An antibody Fv against a DUF2249 protein

The target was a DUF2249 domain-containing protein from Micromonospora tulbaghiae, possibly just one domain of it. The site combined helical faces with neighbouring strands and loops, mixing nonpolar patches with charged side chains.

Target sequence: MPTLATDPRLDVRDLPHGERHARVLAALDALPADAALVLVAPHALLPLLAEVEHRYAGQVVGEWLQDGPEVWQIRRHWQPVPA

Starting Fv: VH: EVKLEESGGGLVQPGGSMKLSCAASGFDGENLIIDWVRQSPEKGLEWVAEIERWSRNEATNYAESVKGRFTISRDDSRSVVYLQMNNLKPEDTGIYYCTGVRFSYWGQGTTLTVSS VL: DIVLTQSPASLAVSLGQRATISCRASESLNVDNVIFLNWFQQKAGQPPKFLIYAASRLASGVPARFSGSGSGTDFSLIIHPVEEDDTAVYFCQQTLNGPPTFGGGTKLEIK

In silico complex, binder last:
């Protein structure tokens, strides 16, 4: 199981709406390849998750830790694609 | 294992040009975000440029000090990233590293010397 | 651009003792619970290597004698106990705003 207590947590509920995407991408970019980030949000973040997919070509994958109804938490981590 | 290998450095006169290469192995290179970072005794580590994963609208970004002079690109196979450097100045002297997944993987570097 | 100022520029520490390296940012590196401050280690003749991310979290394979602390604008890298293998230059890095920027480095030597 992922270790939630040791992963950085970015709670976008407290961020200005126009900054959320940029801050999430910056947080993912700041991680070493084998580290993870937990995103906390008020909804499922489908457009943001599409941006993550585009930037990292599916190499940053996610698993839902909490899928609503009031709070969504998703753990994102880098998953290498074999050559 | 992921490996990055830079090449193409050398001695060049001010105003000249040089093209550096970054070859990635152990990875699907076209899906790797590549940055260039240079290092000199005077300025330390400086981020230079980034190219996103290969795509139709592959984005590039540059440090202000190199905009208009440097161009980052991929080859046709998409596994080699280039840094074309034009109108070189002495302050461009340094060791040039390519990095993958932003700063997670680093090559050994290639040295550029811009001197009369 | 965010400026990172490291101190000291160089440090000599006896084997087994504590080394403390400081990094000060020109603006806060906090966004919510994430701190956009990394540390890198560069041994002679090698490229930099990821050491600490998010101010305090160890990268994979980094021994527990390394630790990071701080928030806002003031950060520290602590090595205790110092070992011979720790001879290197250490750099802080921010990735919050503008281009990524690095501190000037701190050279650690073992007496």
């Amino acid at each position: 199981m992922p270790t939630l207590a040791t992963d950085p947590r970015l709670d976008v509920r407290d961020l200005p709406h126009g900054e959320r995407h940029a801050r999430v991408l910056a947080a993912l970019d700041a991680l070493p390849a084998d580290a993870a980030l937990v995103l906390v949000a008020p909804h499922a973040l489908l457009p943001l998750l599409a941006e993550v997919e585009h930037r990292y070509a599916g190499q940053v994958v996610g698993e839902w830790l909490q899928d609503g109804p009031e709070v969504w938490q998703i753990r994102r981590h880098w998953q290498p694609v074999p050559a | 294992e992921v490996k990055l290998e830079e090449s193409g450095g050398g001695l060049v006169q001010p105003g000249g040009s040089m093209k550096l290469s970054c070859a990635a192995s152990g990875f699907d290179g076209e899906n790797l975000i590549i940055d260039w970072v240079r290092q000199s005794p005077e300025k330390g580590l400086e981020w230079v440029a980034e190219i996103e994963r290969w795509s139709r609208n592959e984005a590039t970004n540059y440090a202000e000090s190199v905009k208009g002079r440097f161009t980052i690109s991929r080859d046709d196979s998409r596994s080699v990233v280039y840094l074309q450097m034009n109108n070189l100045k002495p302050e461009d002297t340094g060791i040039y590293y390519c990095t993958g997944v932003r700063f997670s993987y680093w090559g050994q570097g290639t040295t550029l010397t811009v001197s009369s | 651009d965010i400026v990172l100022t490291q101190s000291p520029a160089s440090l000599a520490v006896s084997l087994g003792q504590r080394a403390t390296i400081s990094c000060r940012a020109s603006e806060s590196l906090n966004v919510d619970n994430v701190i956009f401050l990394n540390w890198f280690q560069q041994k002679a003749g090698q490229p930099p290597k990821f050491l600490i991310y998010a101010a305090s979290r160890l990268a994979s394979g980094v021994p527990a004698r390394f630790s990071g602390s701080g928030s806002g604008t003031d950060f520290s890298l602590i090595i205790h106990p110092v070992e011979e293998d720790d001879t290197a230059v250490y750099f802080c890095q921010q990735t919050l705003n503008g281009p990524p920027t690095f501190g000037g480095g701190t050279k650690l030597e073992i007496k």

H: marks the binder's heavy chain and L: its light chain, each numbered sequentially rather than by an antibody scheme; target residues have no prefix. At the start, the heavy chain met D29, A33, W78 and the stretch from H54 to Q59, while the light chain reached from T6 to A35.

Every structure and outcome here came from a computer prediction, and none from an experiment. Each step altered the template, meaning the best design up to that point.

Step 1. The changes were R to D at position H:102, Y to L at H:105, Y to Q at L:53 and R to F at L:57. Predicted affinity fell sharply, and the variant could not be placed reliably. H:R102 had formed a salt bridge with D29, which an aspartate would probably repel. L:Y53 had covered P8, L31, P32 and A35, a nonpolar patch less suited to glutamine.

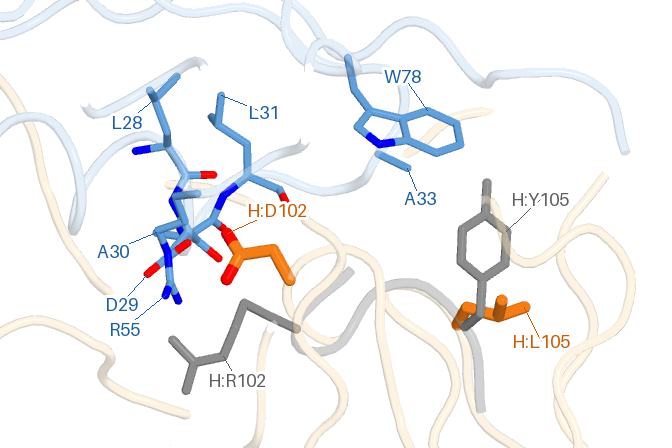
R to D at H:102 and Y to L at H:105 near D29 and A33, overlaid on the template's pose, with old side chains gray, new ones orange and target residues blue. In every panel, a dashed line is a polar contact in that particular model; the text follows the consensus of the predictions, so the two can differ.

Step 2. Next came D to N at position H:28, S to T at H:104, V to L at L:34 and S to W at L:60. Predicted affinity decreased greatly, leaving no trustworthy arrangement. The serines had hydrogen-bonded to the A33 backbone and to D34, respectively. Larger residues may have crowded this loop, though no single change could be blamed.

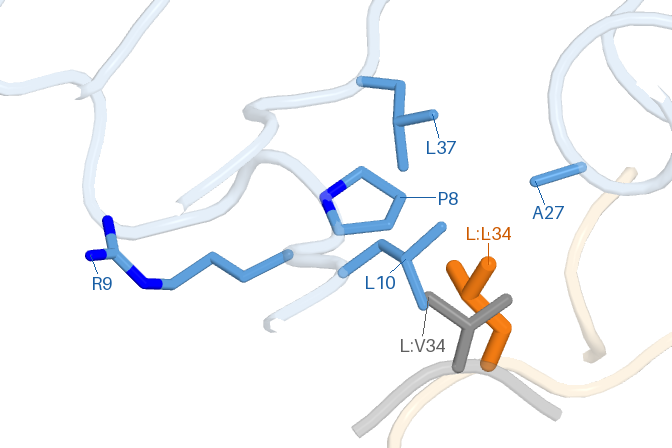
V to L at L:34, with P8, L10 and L37.

Step 3. With F to L at position H:27, E to K at H:52 and S to R at L:60, predicted affinity fell steeply. The binding mode became uncertain. H:E52 had paired with R55, so lysine plausibly turned attraction into repulsion. H:F27 had only brushed Q59 and V81.

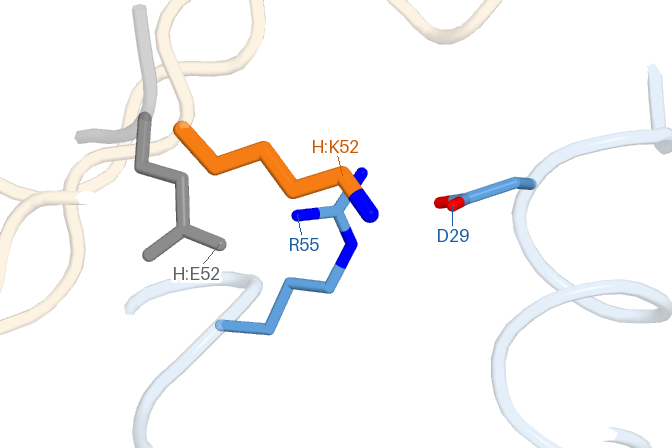
E to K at H:52 near D29 and R55, overlaid on the template's pose.

Step 4. Changing R to D at position H:53, Y to H at H:105 and D to A at L:32 brought a large decrease in predicted affinity. No dependable complex emerged. H:R53 had lain along H54, R55 and A57, beyond the likely reach of a short aspartate. Alanine also lacked the polar side chain that L:D32 had offered the D11 backbone.

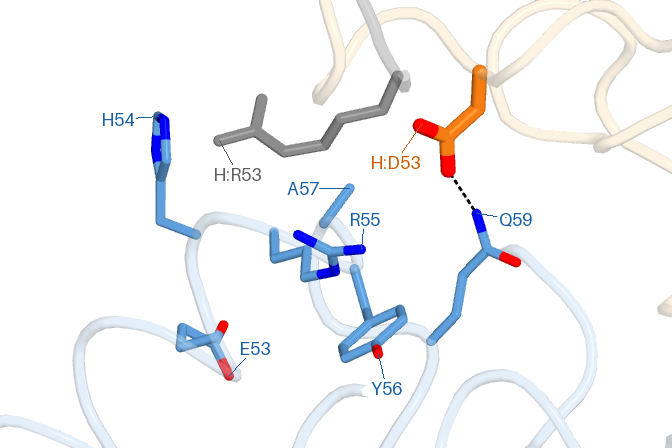
R to D at H:53, with H54, R55 and A57.

Step 5. This step combined F to S at position H:27, N to Y at H:31, S to G at H:104 and Y to V at H:105. Predicted affinity fell a long way, and the docking was unresolved. H:S104 and H:Y105 had both rested against A33, and shrinking them may have uncovered it. Tyrosine may also have been too bulky beside A57.

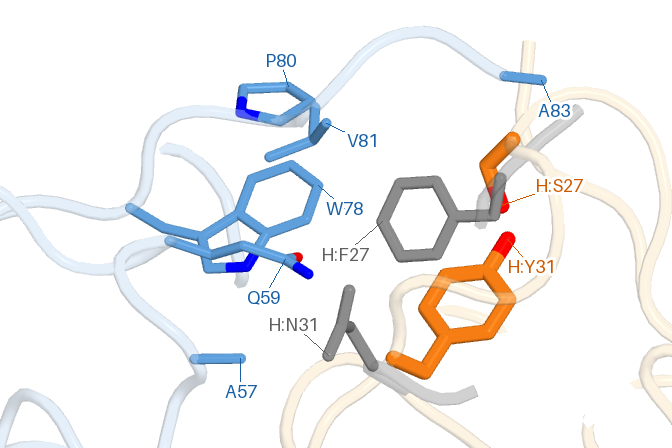
N to Y at H:31 and F to S at H:27 near A57, Q59 and V81, overlaid on the template's pose.

Step 6. After S to N at position H:104, Y to A at H:105, N to D at L:33 and Y to F at L:53, predicted affinity decreased sharply. The model found no convincing placement. Both heavy-chain changes again altered the residues holding A33. Phenylalanine kept the ring at L:53, but its own effect could not be separated.

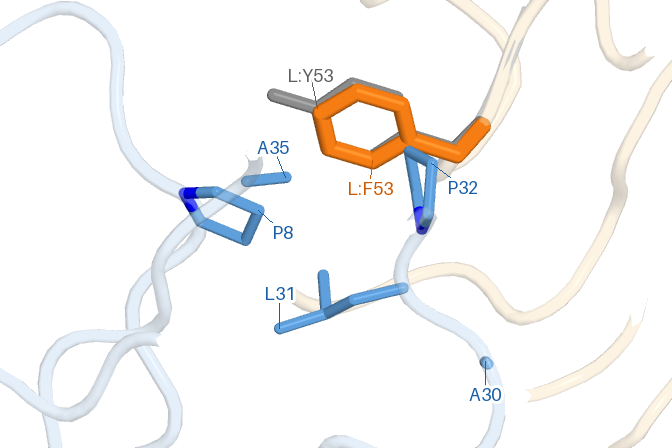
Y to F at L:53 near P8, L31 and P32, overlaid on the template's pose.

Step 7. The changes R to M at position H:53, S to G at H:104 and D to S at L:32 made predicted affinity fall heavily. The new contacts could not be read with confidence. The original residues had hydrogen-bonded to the backbones of H54, A33 and D11, respectively, and methionine and glycine have no side-chain donor to offer.

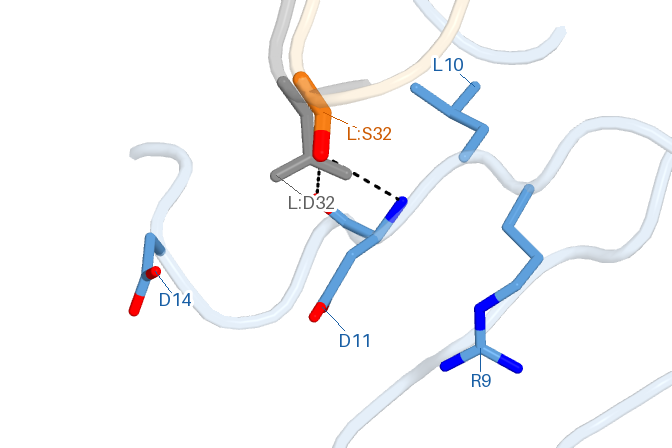
D to S at L:32, with D11 and D14.

Step 8. Here S to A at position H:104 joined V to G at L:31, F to D at L:36 and N to D at L:38. Predicted affinity decreased greatly, with no credible geometry. L:V31 had touched L15 and R23, L:F36 had covered A26 and A27, and L:N38 had bonded to the A30 backbone. Acids probably suited this alanine-rich helix poorly, since burying charge is costly.

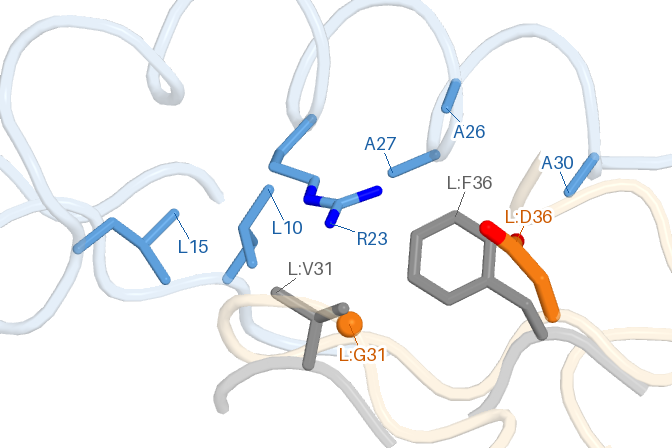
F to D at L:36 and V to G at L:31 near L15, A26 and A27, overlaid on the template's pose.

Step 9. With D to V at position H:28, D to Q at L:32, V to I at L:34 and R to S at L:57, predicted affinity fell. The binder shifted: glutamine moved from D11 to L15, isoleucine added P8 to L10, and serine kept only the T6 backbone bond. H:I33 left R55 and Y56, and H:N31 lost its bond to Q59, which may have outweighed the light chain's gains.

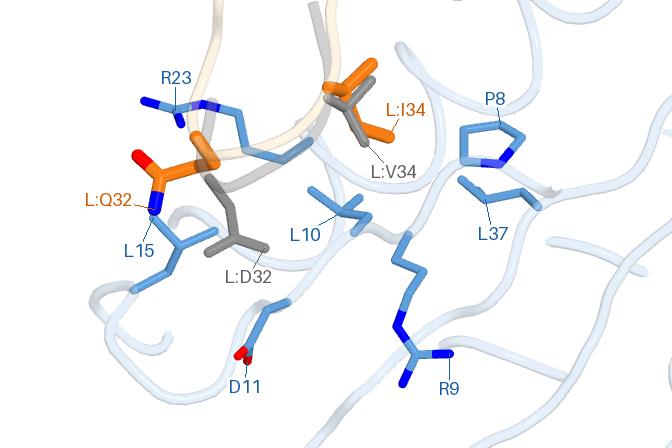
D to Q at L:32 and V to I at L:34, with P8, L10, D11 and L15.

Step 10. The changes were N to A at position H:31, V to L at L:34 and F to L at L:36. Predicted affinity rose, and this became the template. Alanine lost the Q59 hydrogen bond but lay against A57 and Q59. L:L36 still covered A26 and A27, while L:L34 only grazed L10 and its surroundings. Nearby, L:V31 gained L10, and H:E52 nestled against R55, although H:R53 lost its H54 bond. A better overall fit seemed likelier than any decisive contact.

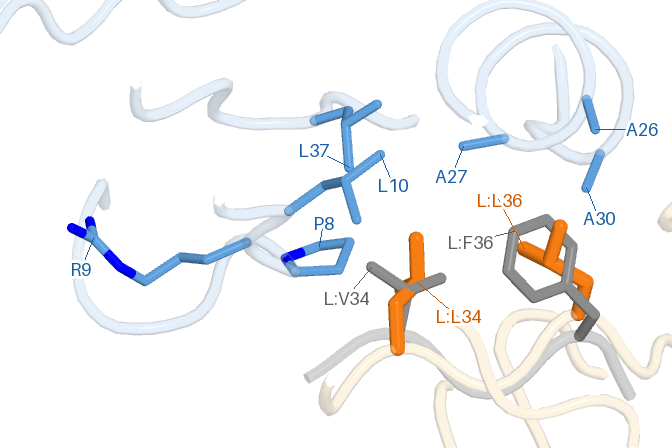
F to L at L:36 and V to L at L:34, with L10, A26 and A27.

Step 11. Then came I to D at position H:33, S to L at H:55, Y to R at H:105 and D to R at L:32. Predicted affinity fell drastically, and the complex was left undefined. H:I33 had leaned on R55 and Y56, and H:Y105 on A33, so charges replaced packing residues. Any attraction between L:R32 and D14 evidently did not compensate.

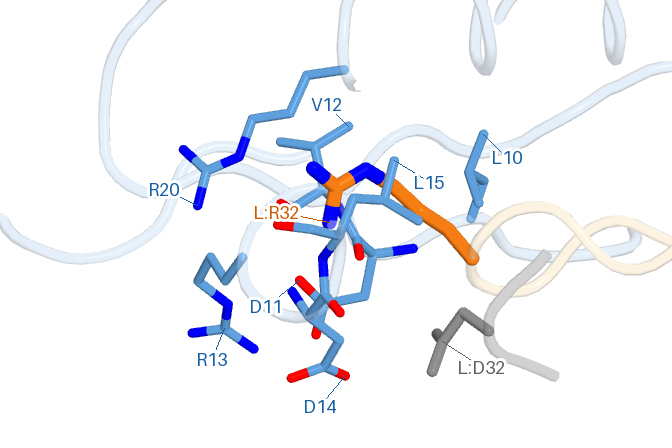
D to R at L:32 near D11, R13 and D14, overlaid on the template's pose.

Step 12. A to N at position H:31, S to T at H:55, R to N at L:57 and N to S at L:97 left predicted affinity about level, and the template stayed. Asparagine restored the Q59 bond, and H:R53 regained the H54 backbone. However, the replacements at H:55, L:57 and L:97 gave up bonds to H54, T6 and R23. Gains and losses may have cancelled.

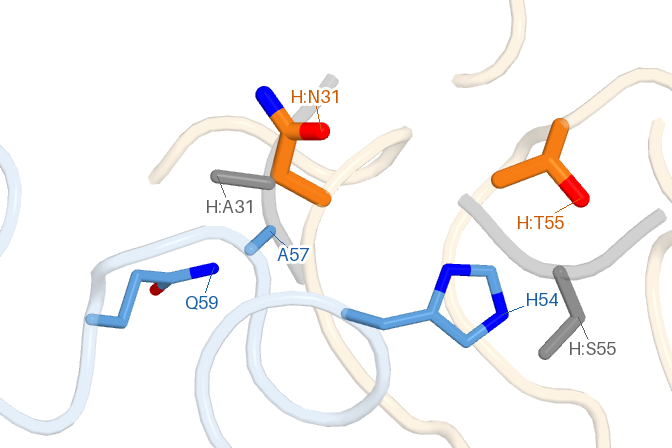
A to N at H:31 and S to T at H:55, with H54, A57 and Q59.

Step 13. With I to P at position H:33, L to F at L:36, R to K at L:57 and L to F at L:96, predicted affinity decreased. L:F36 covered the same alanines, and L:F96 added a backbone bond to R23, but lysine lost the T6 bond. Proline abandoned R55 and Y56, and the H:E50 salt bridge disappeared, suggesting that a looser hold on R55 was costly.

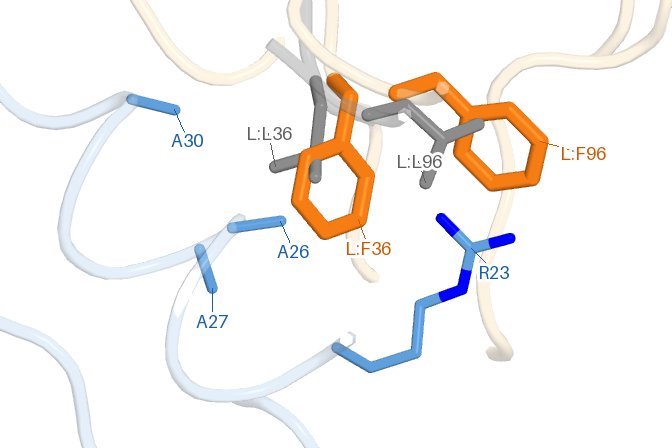
L to F at both L:36 and L:96, with R23, A26 and A27.

Step 14. This step made R to Q at position H:56, V to K at H:101, D to N at L:32 and T to I at L:95. Predicted affinity increased, and all four were carried forward. Lysine gave up A33 but kept W78 and reached the Q79 backbone with a hydrogen bond. Asparagine removed a negative charge beside D14 and bonded to the D11 backbone. Isoleucine traded an A26 backbone bond for packing against D29 and A30, while H:Q56 had no lasting contact. The new bond partners and relieved repulsion plausibly helped together.

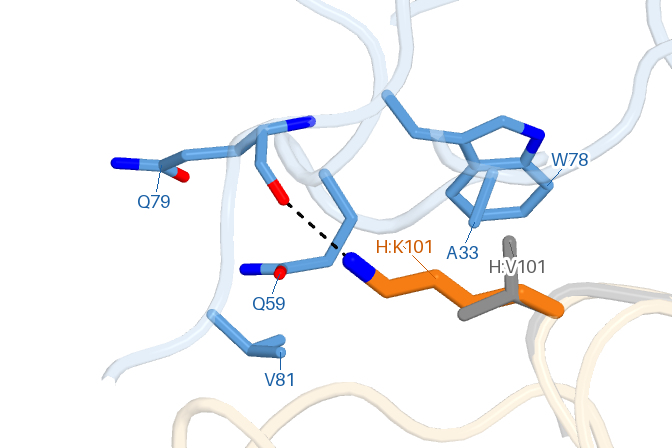
V to K at H:101, with A33, W78 and Q79.

Step 15. Changing D to S at position H:28, W to Y at H:54, V to I at L:31 and N to M at L:38 made predicted affinity fall. Serine picked up P82, but tyrosine lost tryptophan's contact with H54, and isoleucine lost L15. Methionine touched A30 without asparagine's backbone bond, so even modest substitutions seemed to loosen the fit.

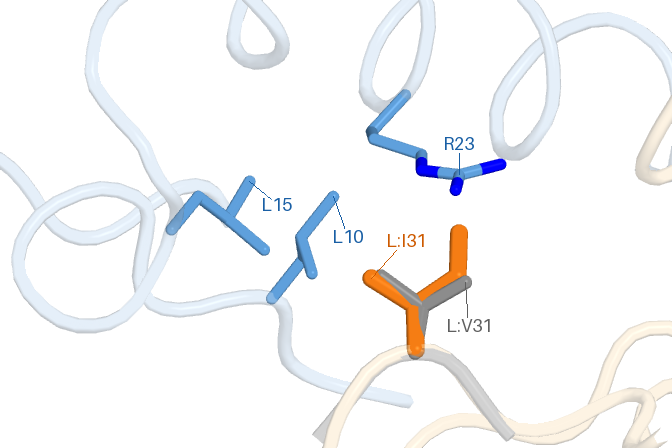
V to I at L:31, with L10, L15 and R23.

Step 16. After D to N at position H:28, A to I at H:31, V to F at L:31 and L to R at L:34, predicted affinity decreased steeply. No orientation was well supported. L:V31 had fitted among L10, L15 and R23, where a ring may have been too large. Arginine brought charge where L:L34 had met the nonpolar L10.

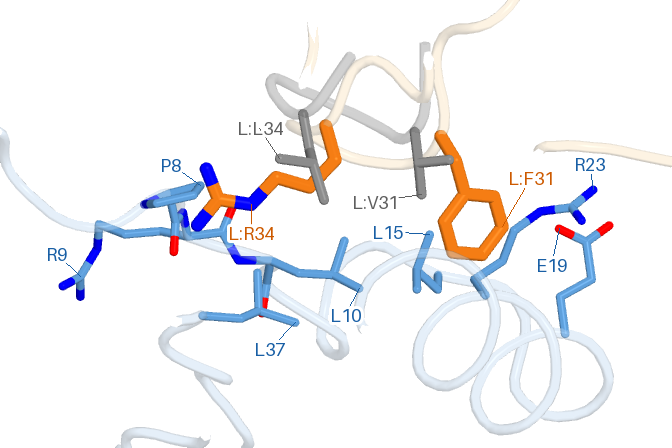
L to R at L:34 and V to F at L:31 near L10, L15 and R23, overlaid on the template's pose.

Step 17. The changes were D to A at position H:28, E to K at H:52, W to K at H:54 and R to F at L:57. Predicted affinity fell. Phenylalanine spread along A5 to P8, at the expense of the T6 bond. Neither lysine held the target, both glutamate bridges to R55 vanished, and H:I33 disengaged. Added positive charge probably disrupted the arrangement around R55.

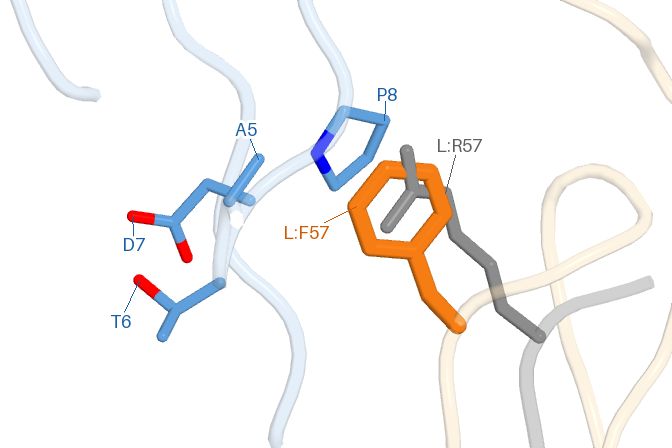
R to F at L:57, with A5, T6, D7 and P8.

Step 18. With K to H at position H:101, S to A at L:60, L to D at L:96 and N to S at L:97, predicted affinity decreased. Histidine kept W78 but lost the Q79 bond, and alanine bonded to D34 through its backbone instead. Aspartate gained a salt bridge with R23, while serine let go of it. The bridge apparently did not repay these losses, which also included L:F50 leaving L31.

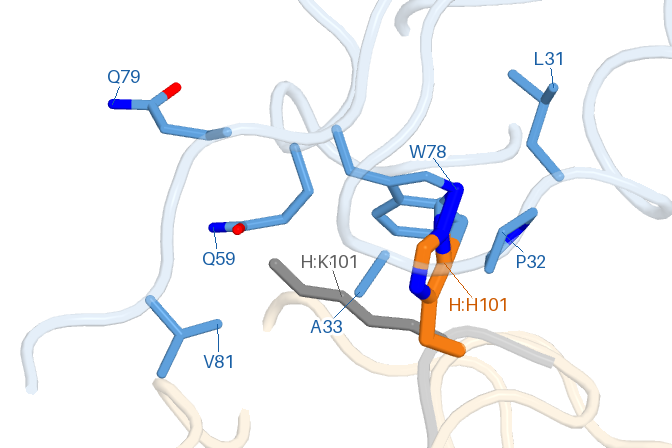
K to H at H:101, with W78 and Q79.

The best design was that of step 14, which also carried the changes from step 10. Its predicted affinity was far above the start's, with moderate confidence in the modelled interface.

Final Fv: VH: EVKLEESGGGLVQPGGSMKLSCAASGFDGEALIIDWVRQSPEKGLEWVAEIERWSQNEATNYAESVKGRFTISRDDSRSVVYLQMNNLKPEDTGIYYCTGKRFSYWGQGTTLTVSS VL: DIVLTQSPASLAVSLGQRATISCRASESLNVNNLILLNWFQQKAGQPPKFLIYAASRLASGVPARFSGSGSGTDFSLIIHPVEEDDTAVYFCQQILNGPPTFGGGTKLEIK

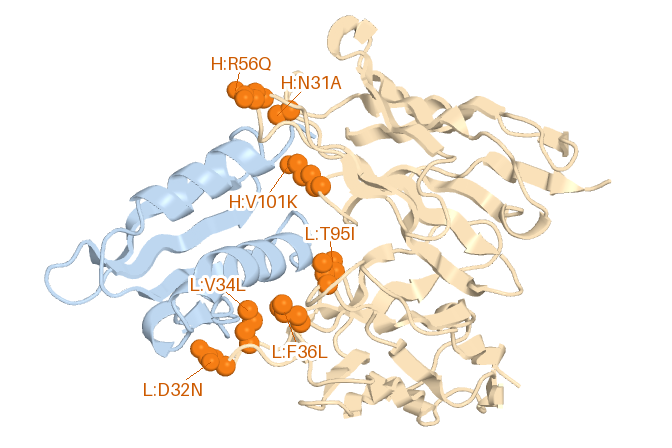
The whole final complex, with the target pale blue, the binder pale orange and side chains differing from the start as orange spheres.

Because changes always came in groups, the lessons remained inferences. On the heavy chain, the predictions favored glutamates at H:50 and H:52 facing R55, isoleucine at H:33 against R55 and Y56, and tryptophan at H:54 against H54. They also favored lysine at H:101 reaching past W78 to Q79, arginine at H:102 opposite D29, and serine and tyrosine at H:104 and H:105 around A33.

On the light chain, they favored aliphatic residues at L:31, L:34, L:36 and L:95, covering L10, L15 and the alanine-rich helix, with aromatics at L:50 and L:53 over L31 and P32. Small, neutral hydrogen-bonding residues suited L:32, L:38 and L:60, facing D11, A30 and D34. The things to avoid, by these predictions, were lysine opposite R55, charge against the nonpolar patches, extra bulk at L:31, and altering the pair that held A33.